User: What surface does this minibinder cover on its target, a GreA/GreB family elongation factor from Cellvibrionaceae?

Target: MASKPKITLTKDVYERLWKLLELVPEDTITNQLEEELERAKIVTPAKLPDDVVTMHSQVTFTVQSTGKTFTYTLVYPTELDNTENKLSILSPIGSAIIGLKQGQEIDWPISKTQRTTVKVDAVSRAD

Starting binder: MSEEEKELLRQIIQFIERDHELIFEIAFGDGSSDKTKEEYEEAYKEFQEEFNEYIEKLRKKLQ

Predicted starting complex, target first:
Amino acid sequence: MASKPKITLTKDVYERLWKLLELVPEDTITNQLEEELERAKIVTPAKLPDDVVTMHSQVTFTVQSTGKTFTYTLVYPTELDNTENKLSILSPIGSAIIGLKQGQEIDWPISKTQRTTVKVDAVSRAD
Amino acid sequence: MSEEEKELLRQIIQFIERDHELIFEIAFGDGSSDKTKEEYEEAYKEFQEEFNEYIEKLRKKLQ
Repeated sequence: MASKPKITLTKDVYERLWKLLELVPEDTITNQLEEELERAKIVTPAKLPDDVVTMHSQVTFTVQSTGKTFTYTLVYPTELDNTENKLSILSPIGSAIIGLKQGQEIDWPISKTQRTTVKVDAVSRAD
Repeated sequence: MSEEEKELLRQIIQFIERDHELIFEIAFGDGSSDKTKEEYEEAYKEFQEEFNEYIEKLRKKLQ
């Protein structure tokens, strides 16, 4: 079976993401996030590895189509503002990288006809 | 839908609209991908159309 990377989440994040998905209409990005949540490994907060992307992680990632690297902090939509480099979990890129481990790659569906690959280069957690 | 859920949805719409151009720039850069100028412009048009369709669905949920 073609392997998509399994994501790892804490129970609280898992439940909040499902609640967000129930609120918004379906589209390509929400369907991908739903599939990832259905395959997720759920762990306690103490067992979540430090190099796994979770909410409020600062993530450095590379987009393969351009070779460019970016650093953003992954947040819930209510936490967006202009004061930091924040990326919403409901954005296409935020949805793609949640729960991935440093070094993992995932296909990113940008639109119905456009895809690229995103690699998680580094993960740092806000304590 | 509760007032709290409506306010959350309104915030989601606002930030998706703000991030839309950024997401396209992250995905395609400034045209440094392997696309021709015409392919880049068509990708942008398609991306914009899909964005507009989704925003309309979100706004309908507020009504």

Model: The binder's first helix runs from target Leu23 past Pro77 and Leu80 to Phe70, Tyr72 and Ile110. Its second helix meets the target loops around Pro25 and Lys112. All structures and binding changes here are computed, not measured. Each mutant is built on, and compared with, the best design so far.

User: Binder Lys61 touches target Pro25 and hydrogen-bonds to the Leu23 backbone. What does K61R do?

Model: The modelled interaction holds steady, so the starting design stays. Arginine bonds to the backbone of target Glu22 and Leu23 but leaves Pro25, apparently an even trade.

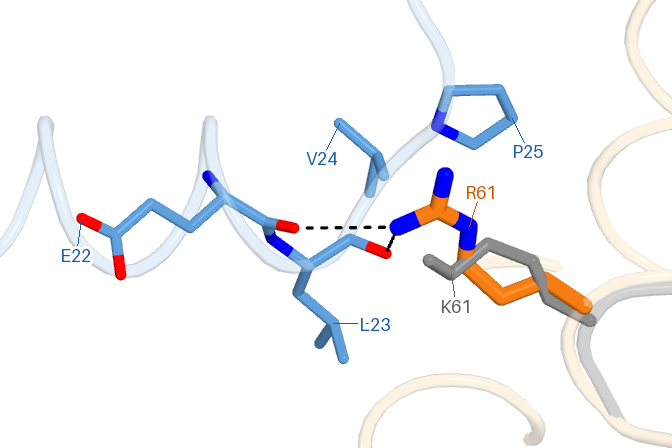
K61R beside target Glu22 to Pro25, with the old side chain gray, the new one orange and target residues blue. These views use one predicted model apiece and draw its polar contacts as dashes; the discussion ignores those that don't recur across predictions.

User: And A43N, where the second helix's alanine rests against target Gln114?

Model: Predicted binding is much the same, and the mutation is left out. Asparagine only grazes Gln114. Binder Glu53 gains a salt bridge to target Lys112, perhaps offsetting lost hydrogen bonds to target Ser111 and Gln114.

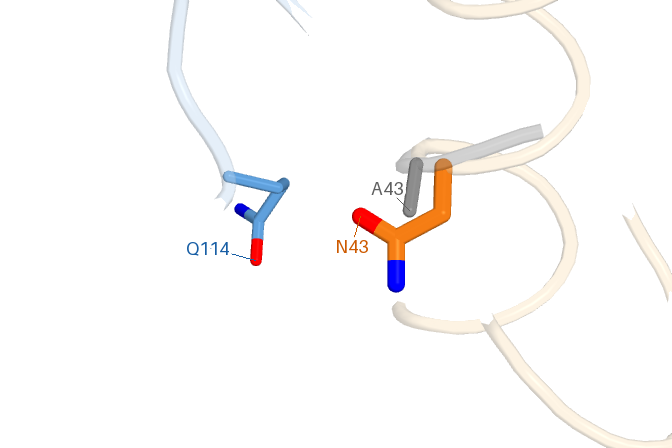
A43N with target Gln114.

User: What about F15K with Y54R? Phe15 contacts target Leu80, while Tyr54 lies against target Pro25 and Asp27, bonding to the proline's backbone.

Model: This is an equivalent predicted binder and is not kept. Lys15 retains Leu80 and bonds to its backbone. Arg54 forms a salt bridge with Asp27 and bonds to the target Leu90 backbone, which may compensate for losing Pro25.

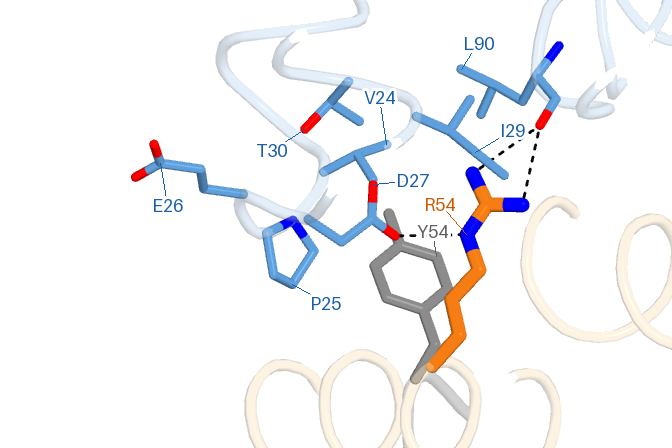
Y54R among target Pro25, Asp27, Ile29 and Leu90.

User: In the first helix, Leu9 touches target Leu23, and Ile12 touches target Pro77 and Leu90. How do L9R and I12N fare together?

Model: The modelled interaction gets far weaker, and the pair is dropped. No reliable binding arrangement emerges. Polar side chains probably suit this greasy patch badly, though either mutation could be responsible.

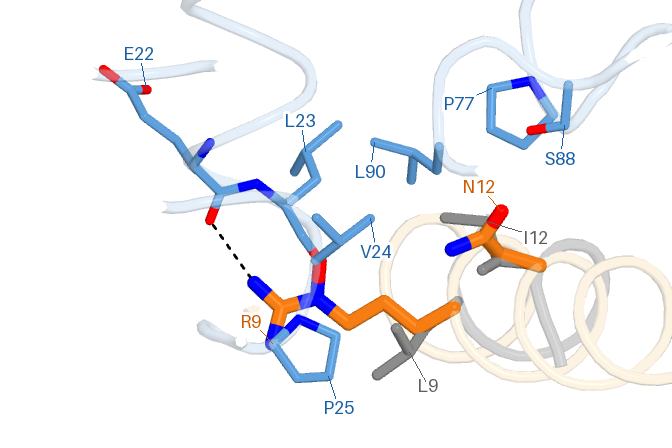
L9R and I12N near target Leu23, Pro77 and Leu90.

User: What if F15M alone replaces the ring on target Leu80?

Model: Predicted binding hardly moves, so Phe15 stays. Methionine reaches target Pro77, Leu80 and Ser88, suggesting that a flexible nonpolar chain can stand in for the ring.

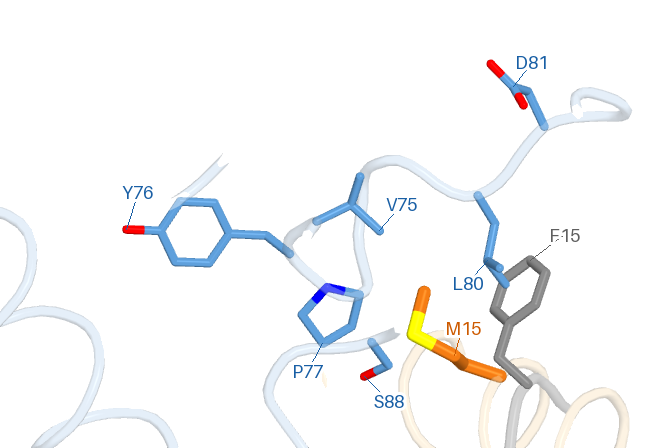
F15M with target Pro77, Leu80 and Ser88.

User: Binder Glu50 lies against target Ser111 and Lys112, bonding to the lysine's backbone. What happens with E50S?

Model: The modelled interaction is essentially unchanged, and Glu50 remains. Serine merely brushes Ser111, while the first helix gains contacts with target Leu20, Thr78 and Ser88. The glutamate's bond appears dispensable.

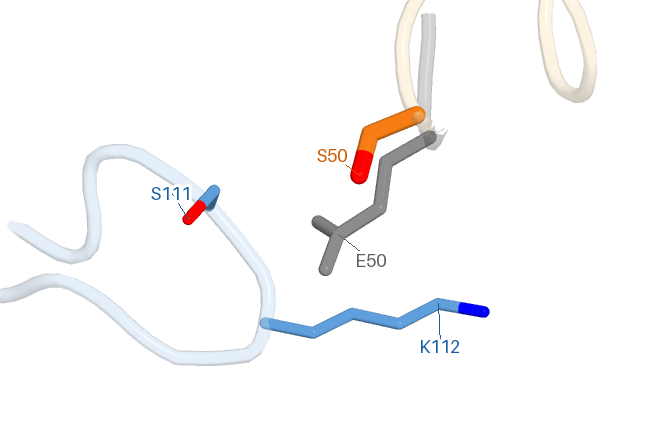
E50S beside target Ser111 and Lys112.

User: How about A27Y with Y54I? Ala27 sits against target Trp108 and Ile110, its backbone bonded to target Ser65, and Tyr54 covers target Pro25 and Asp27.

Model: The mutant is a much poorer predicted binder and is discarded. Its placement is uncertain. Tyrosine may crowd the alanine's space, and isoleucine cannot make Tyr54's hydrogen bond, but their effects are not separated.

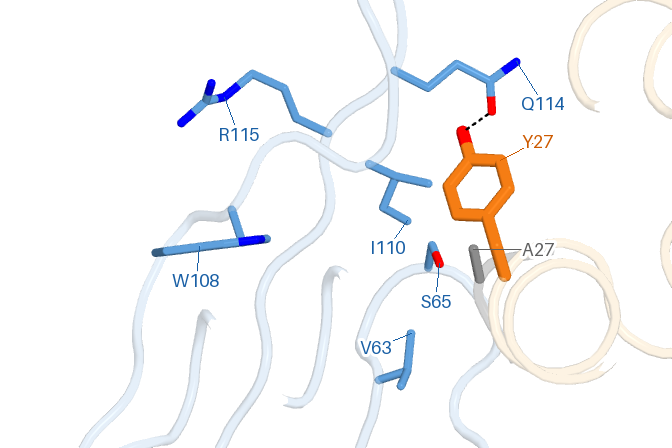
A27Y near target Ser65, Trp108 and Ile110.

User: Binder Ile26 nestles against target Phe70, Tyr72 and Trp108, while Asp30, in the binder's loop, has no lasting contact. What do I26K and D30R give?

Model: A far weaker modelled interaction, so neither is kept. The complex has no dependable geometry. Burying lysine's charge among aromatic rings is a plausible cause, although Arg30 may contribute.

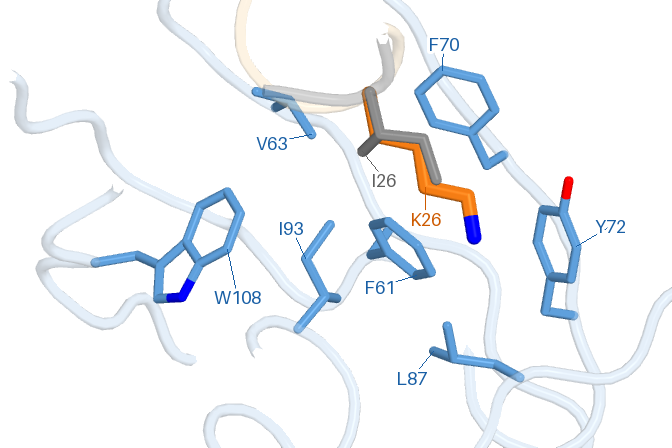
I26K amid target Phe61, Phe70, Tyr72 and Trp108.

User: And I23R with A27N? Ile23 contacts target Ser91 and Pro92, and Ala27 contacts target Trp108 and Ile110.

Model: Predicted binding weakens sharply, and both are rejected. The binder finds no convincing position. Each mutation puts a larger, polar group into a largely nonpolar contact, likely costing both fit and water interactions.

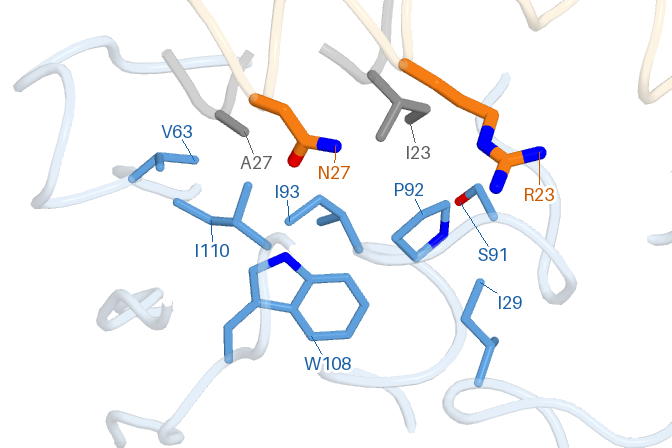
I23R and A27N near target Ser91, Pro92, Trp108 and Ile110.

User: What does D30E do at that loop position with no stable target contact?

Model: It leaves the modelled interaction about level and is not adopted. The backbone of Glu30 bonds to target Lys68, but such a bond may be worth little where water competes.

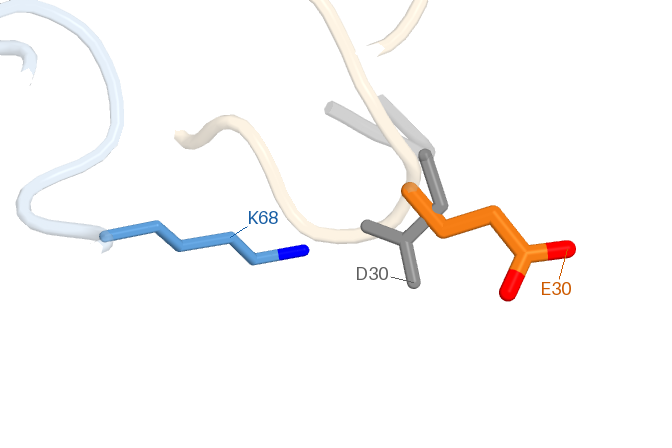
D30E with target Lys68.

User: Binder Asp19 just skims target Leu80, and Ile26 meets the target's aromatic cluster. What comes of D19A with I26V?

Model: This is a far poorer predicted binder, so the starting design stands. No trustworthy arrangement is found. Both side chains shrink, but the contacts do not explain so large a loss or single out either mutation.

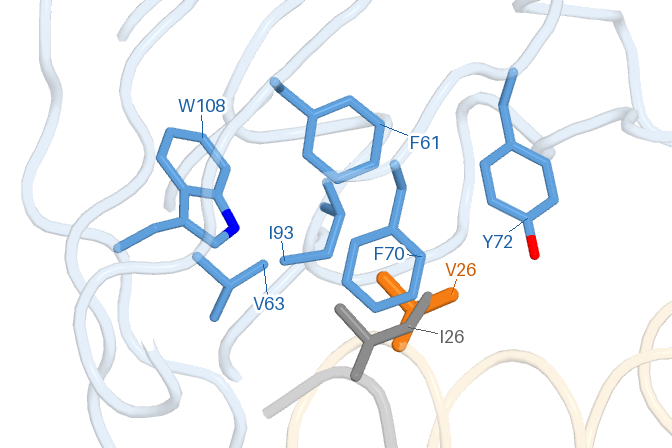
I26V near target Phe61, Phe70, Tyr72 and Trp108.

User: What about Q11E with D19T? Gln11 lightly touches target Thr78, as Asp19 does target Leu80.

Model: There is no appreciable change in predicted binding, and neither carries forward. Glu11 grazes target Pro77 and Thr78, while Thr19 has no persistent partner. Both positions seem peripheral here.

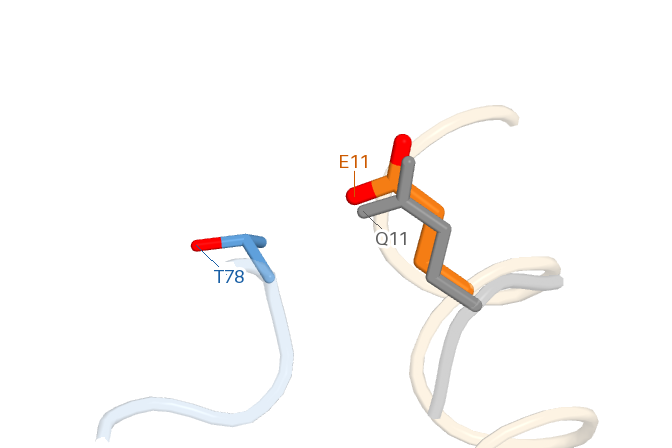
Q11E beside target Thr78.

User: Ser33, in the binder's loop, brushes target Ser65. How does S33D fare?

Model: The modelled interaction gets stronger, making this the best design so far. Aspartate only grazes target Thr66, and binder Lys35 loses its bond to target Gln114. The contacts offer no clear explanation, though attraction to target Lys68 is conceivable.

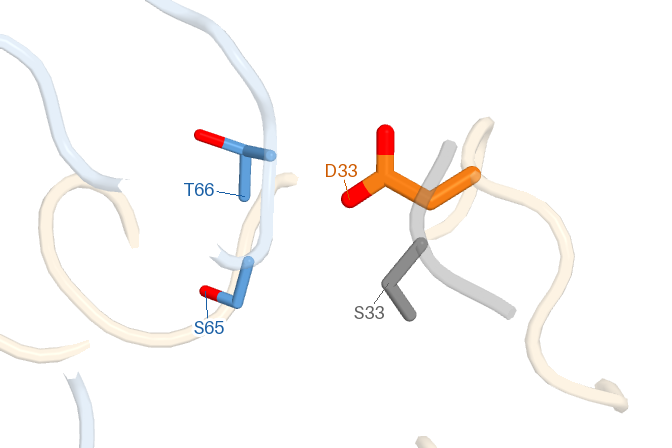
S33D with target Ser65 and Thr66.

User: With Asp33 in place, what about Y54F and K57Q? Both original residues touch target Pro25, and Tyr54 bonds to its backbone.

Model: The mutant is a poorer predicted binder and is set aside. Both replacements still touch Pro25, but phenylalanine lacks the bonding hydroxyl, and binder Lys61 loses its bond to target Leu23. Those losses may matter, as may removing Lys57's charge near an acidic target loop.

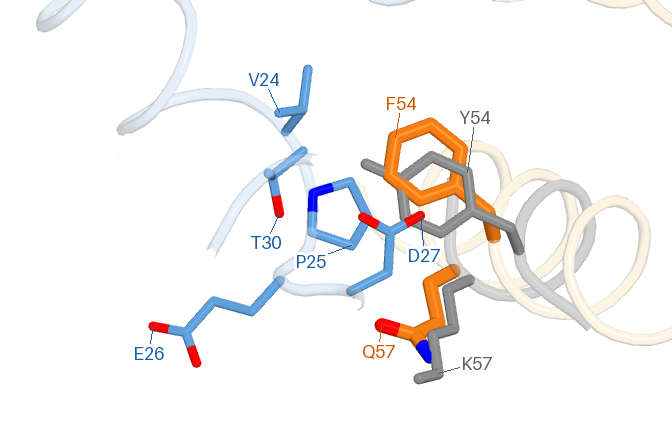
Y54F and K57Q along target Val24 to Asp27.

User: Binder Phe15 now contacts target Leu80 and Ser88, and Ala43 scarcely reaches target Gln114. What do F15Q and A43L do?

Model: They weaken the modelled interaction and are not retained. Gln15 keeps both partners and bonds to Ser88, while Leu43 rests on Gln114. These added contacts do not explain the decline, which cannot be assigned to either mutation.

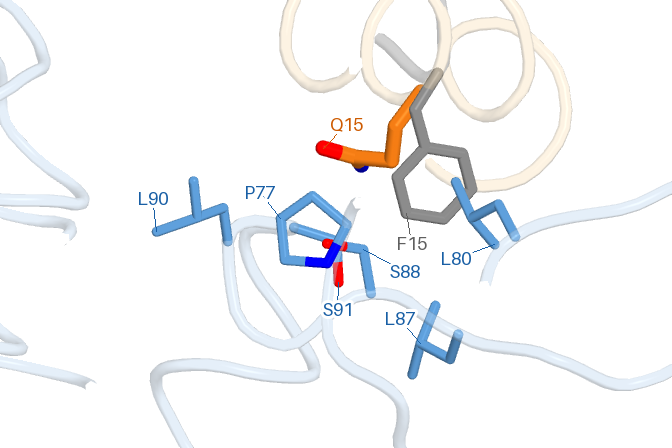
F15Q with target Pro77, Leu80 and Ser88.

User: And R18G with Y54W? Arg18 bonds to target Asn82 and the Asp81 backbone, and Tyr54 to the target Pro25 backbone.

Model: Predicted binding is weaker, so the S33D design stays. Tryptophan preserves the Pro25 bond and adds target Val24. Glycine loses both of arginine's bonds and may loosen the first helix, making it a plausible but unproven cause.

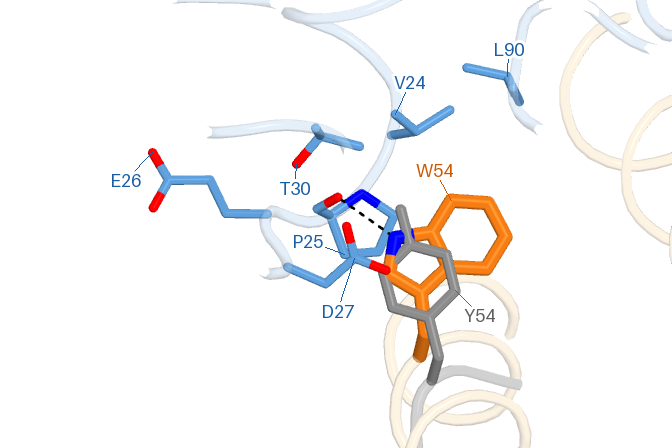
Y54W beside target Val24, Pro25 and Asp27.

User: Binder Leu22 leans on target Tyr72, and Leu58 on target Val24 and Pro25. What follows from L22N with L58M?

Model: A better predicted binder, which becomes the best design so far. Asn22 hydrogen-bonds to Tyr72, and Met58 keeps leucine's partners. The first helix also exchanges several contacts. Giving the tyrosine a polar partner may help, but neither mutation is tested alone.

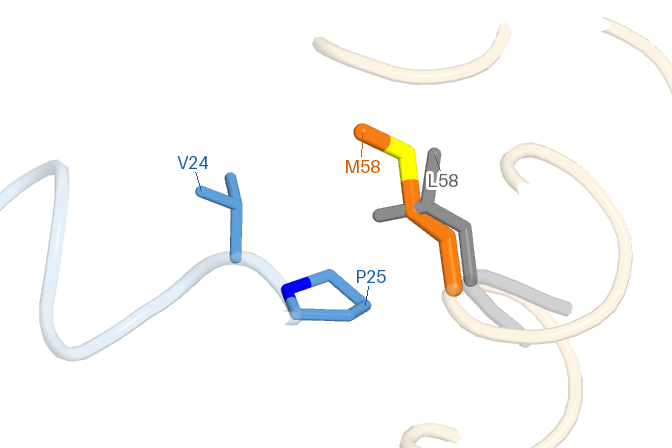
L58M with target Val24 and Pro25.

User: On that design, how do K35Y and K61R fare? Lys35, in the binder's loop, grazes target Gln114, while Lys61 touches target Pro25 and bonds to the Glu22 and Leu23 backbone.

Model: The modelled interaction gets weaker, and both lysines stay. Tyr35 bonds to target Ser65 and Arg61 adds the target Val24 backbone, but binder Ser32 and Ala27 lose target Lys68 and Ile93, respectively. Since K61R alone was neutral earlier, tyrosine may be disturbing the loop.

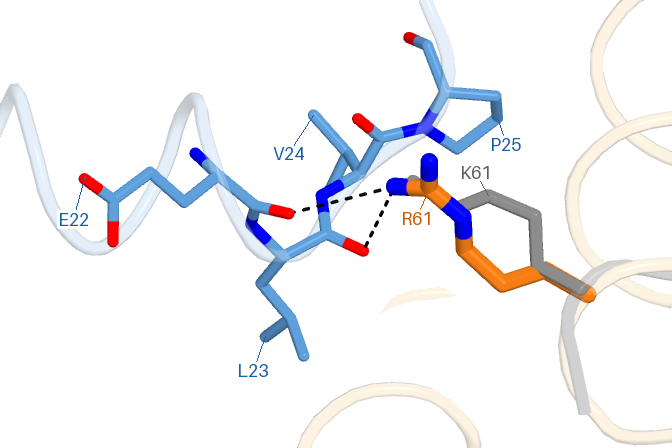
K61R along target Glu22 to Pro25.

User: What about I26V with A43N? Ile26 now contacts target Phe61, Phe70, Tyr72 and Ile93, and Ala43 only skims target Gln114.

Model: The modelled interaction strengthens, and both mutations are kept. Valine holds all those partners and adds target Leu87, while Asn43 hydrogen-bonds to Gln114. Earlier, A43N was neutral and I26V belonged to a much poorer predicted binder, so their effects probably depend on the accompanying residues.

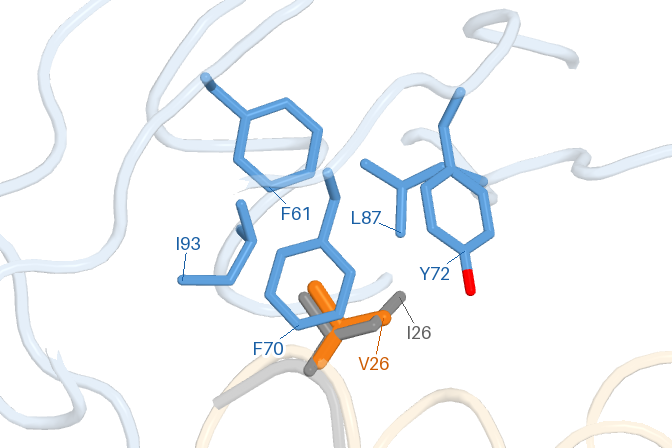
I26V among target Phe61, Phe70, Tyr72, Leu87 and Ile93.

User: Which design is best overall?

Model: The one carrying L22N, I26V, S33D, A43N and L58M, a far better predicted binder than the start, with a confidently modelled interface.

Final binder: MSEEEKELLRQIIQFIERDHENIFEVAFGDGSDDKTKEEYEENYKEFQEEFNEYIEKMRKKLQ

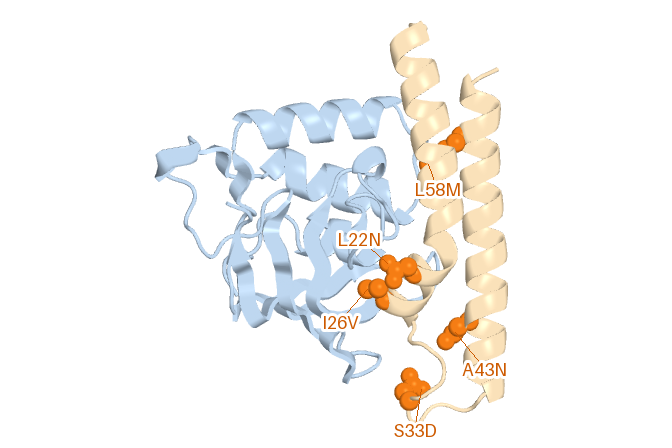
The whole final complex, with the target pale blue, the binder pale orange and side chains that differ from the start as orange spheres.

User: What does this target want from a binder?

Model: The predictions favor a largely nonpolar first helix face: Leu8 and Leu9 on target Leu23, Ile12 on target Pro77, Ile23 on target Ser91, and a small Ala27 against target Ile93 and Ile110. Position 26 suits a branched hydrophobic residue in the target's aromatic cluster. Position 15, on target Leu80, is more permissive, accepting phenylalanine or methionine.

Around that core, the predictions favor Asn22 bonding to target Tyr72, Asn43 bonding to target Gln114, and aspartate at binder position 33. On the second helix, Tyr54, Lys57, Met58 and Lys61 hold the target's Glu22 to Asp27 stretch, with position 54 seeming to prefer a hydrogen-bond donor.

They argue against charged or polar replacements at binder positions 9, 12, 23 and 26, bulk at 27, and glycine at 18, although all that evidence comes from paired mutations. Extra hydrogen bonds at the rim do not reliably strengthen predicted binding.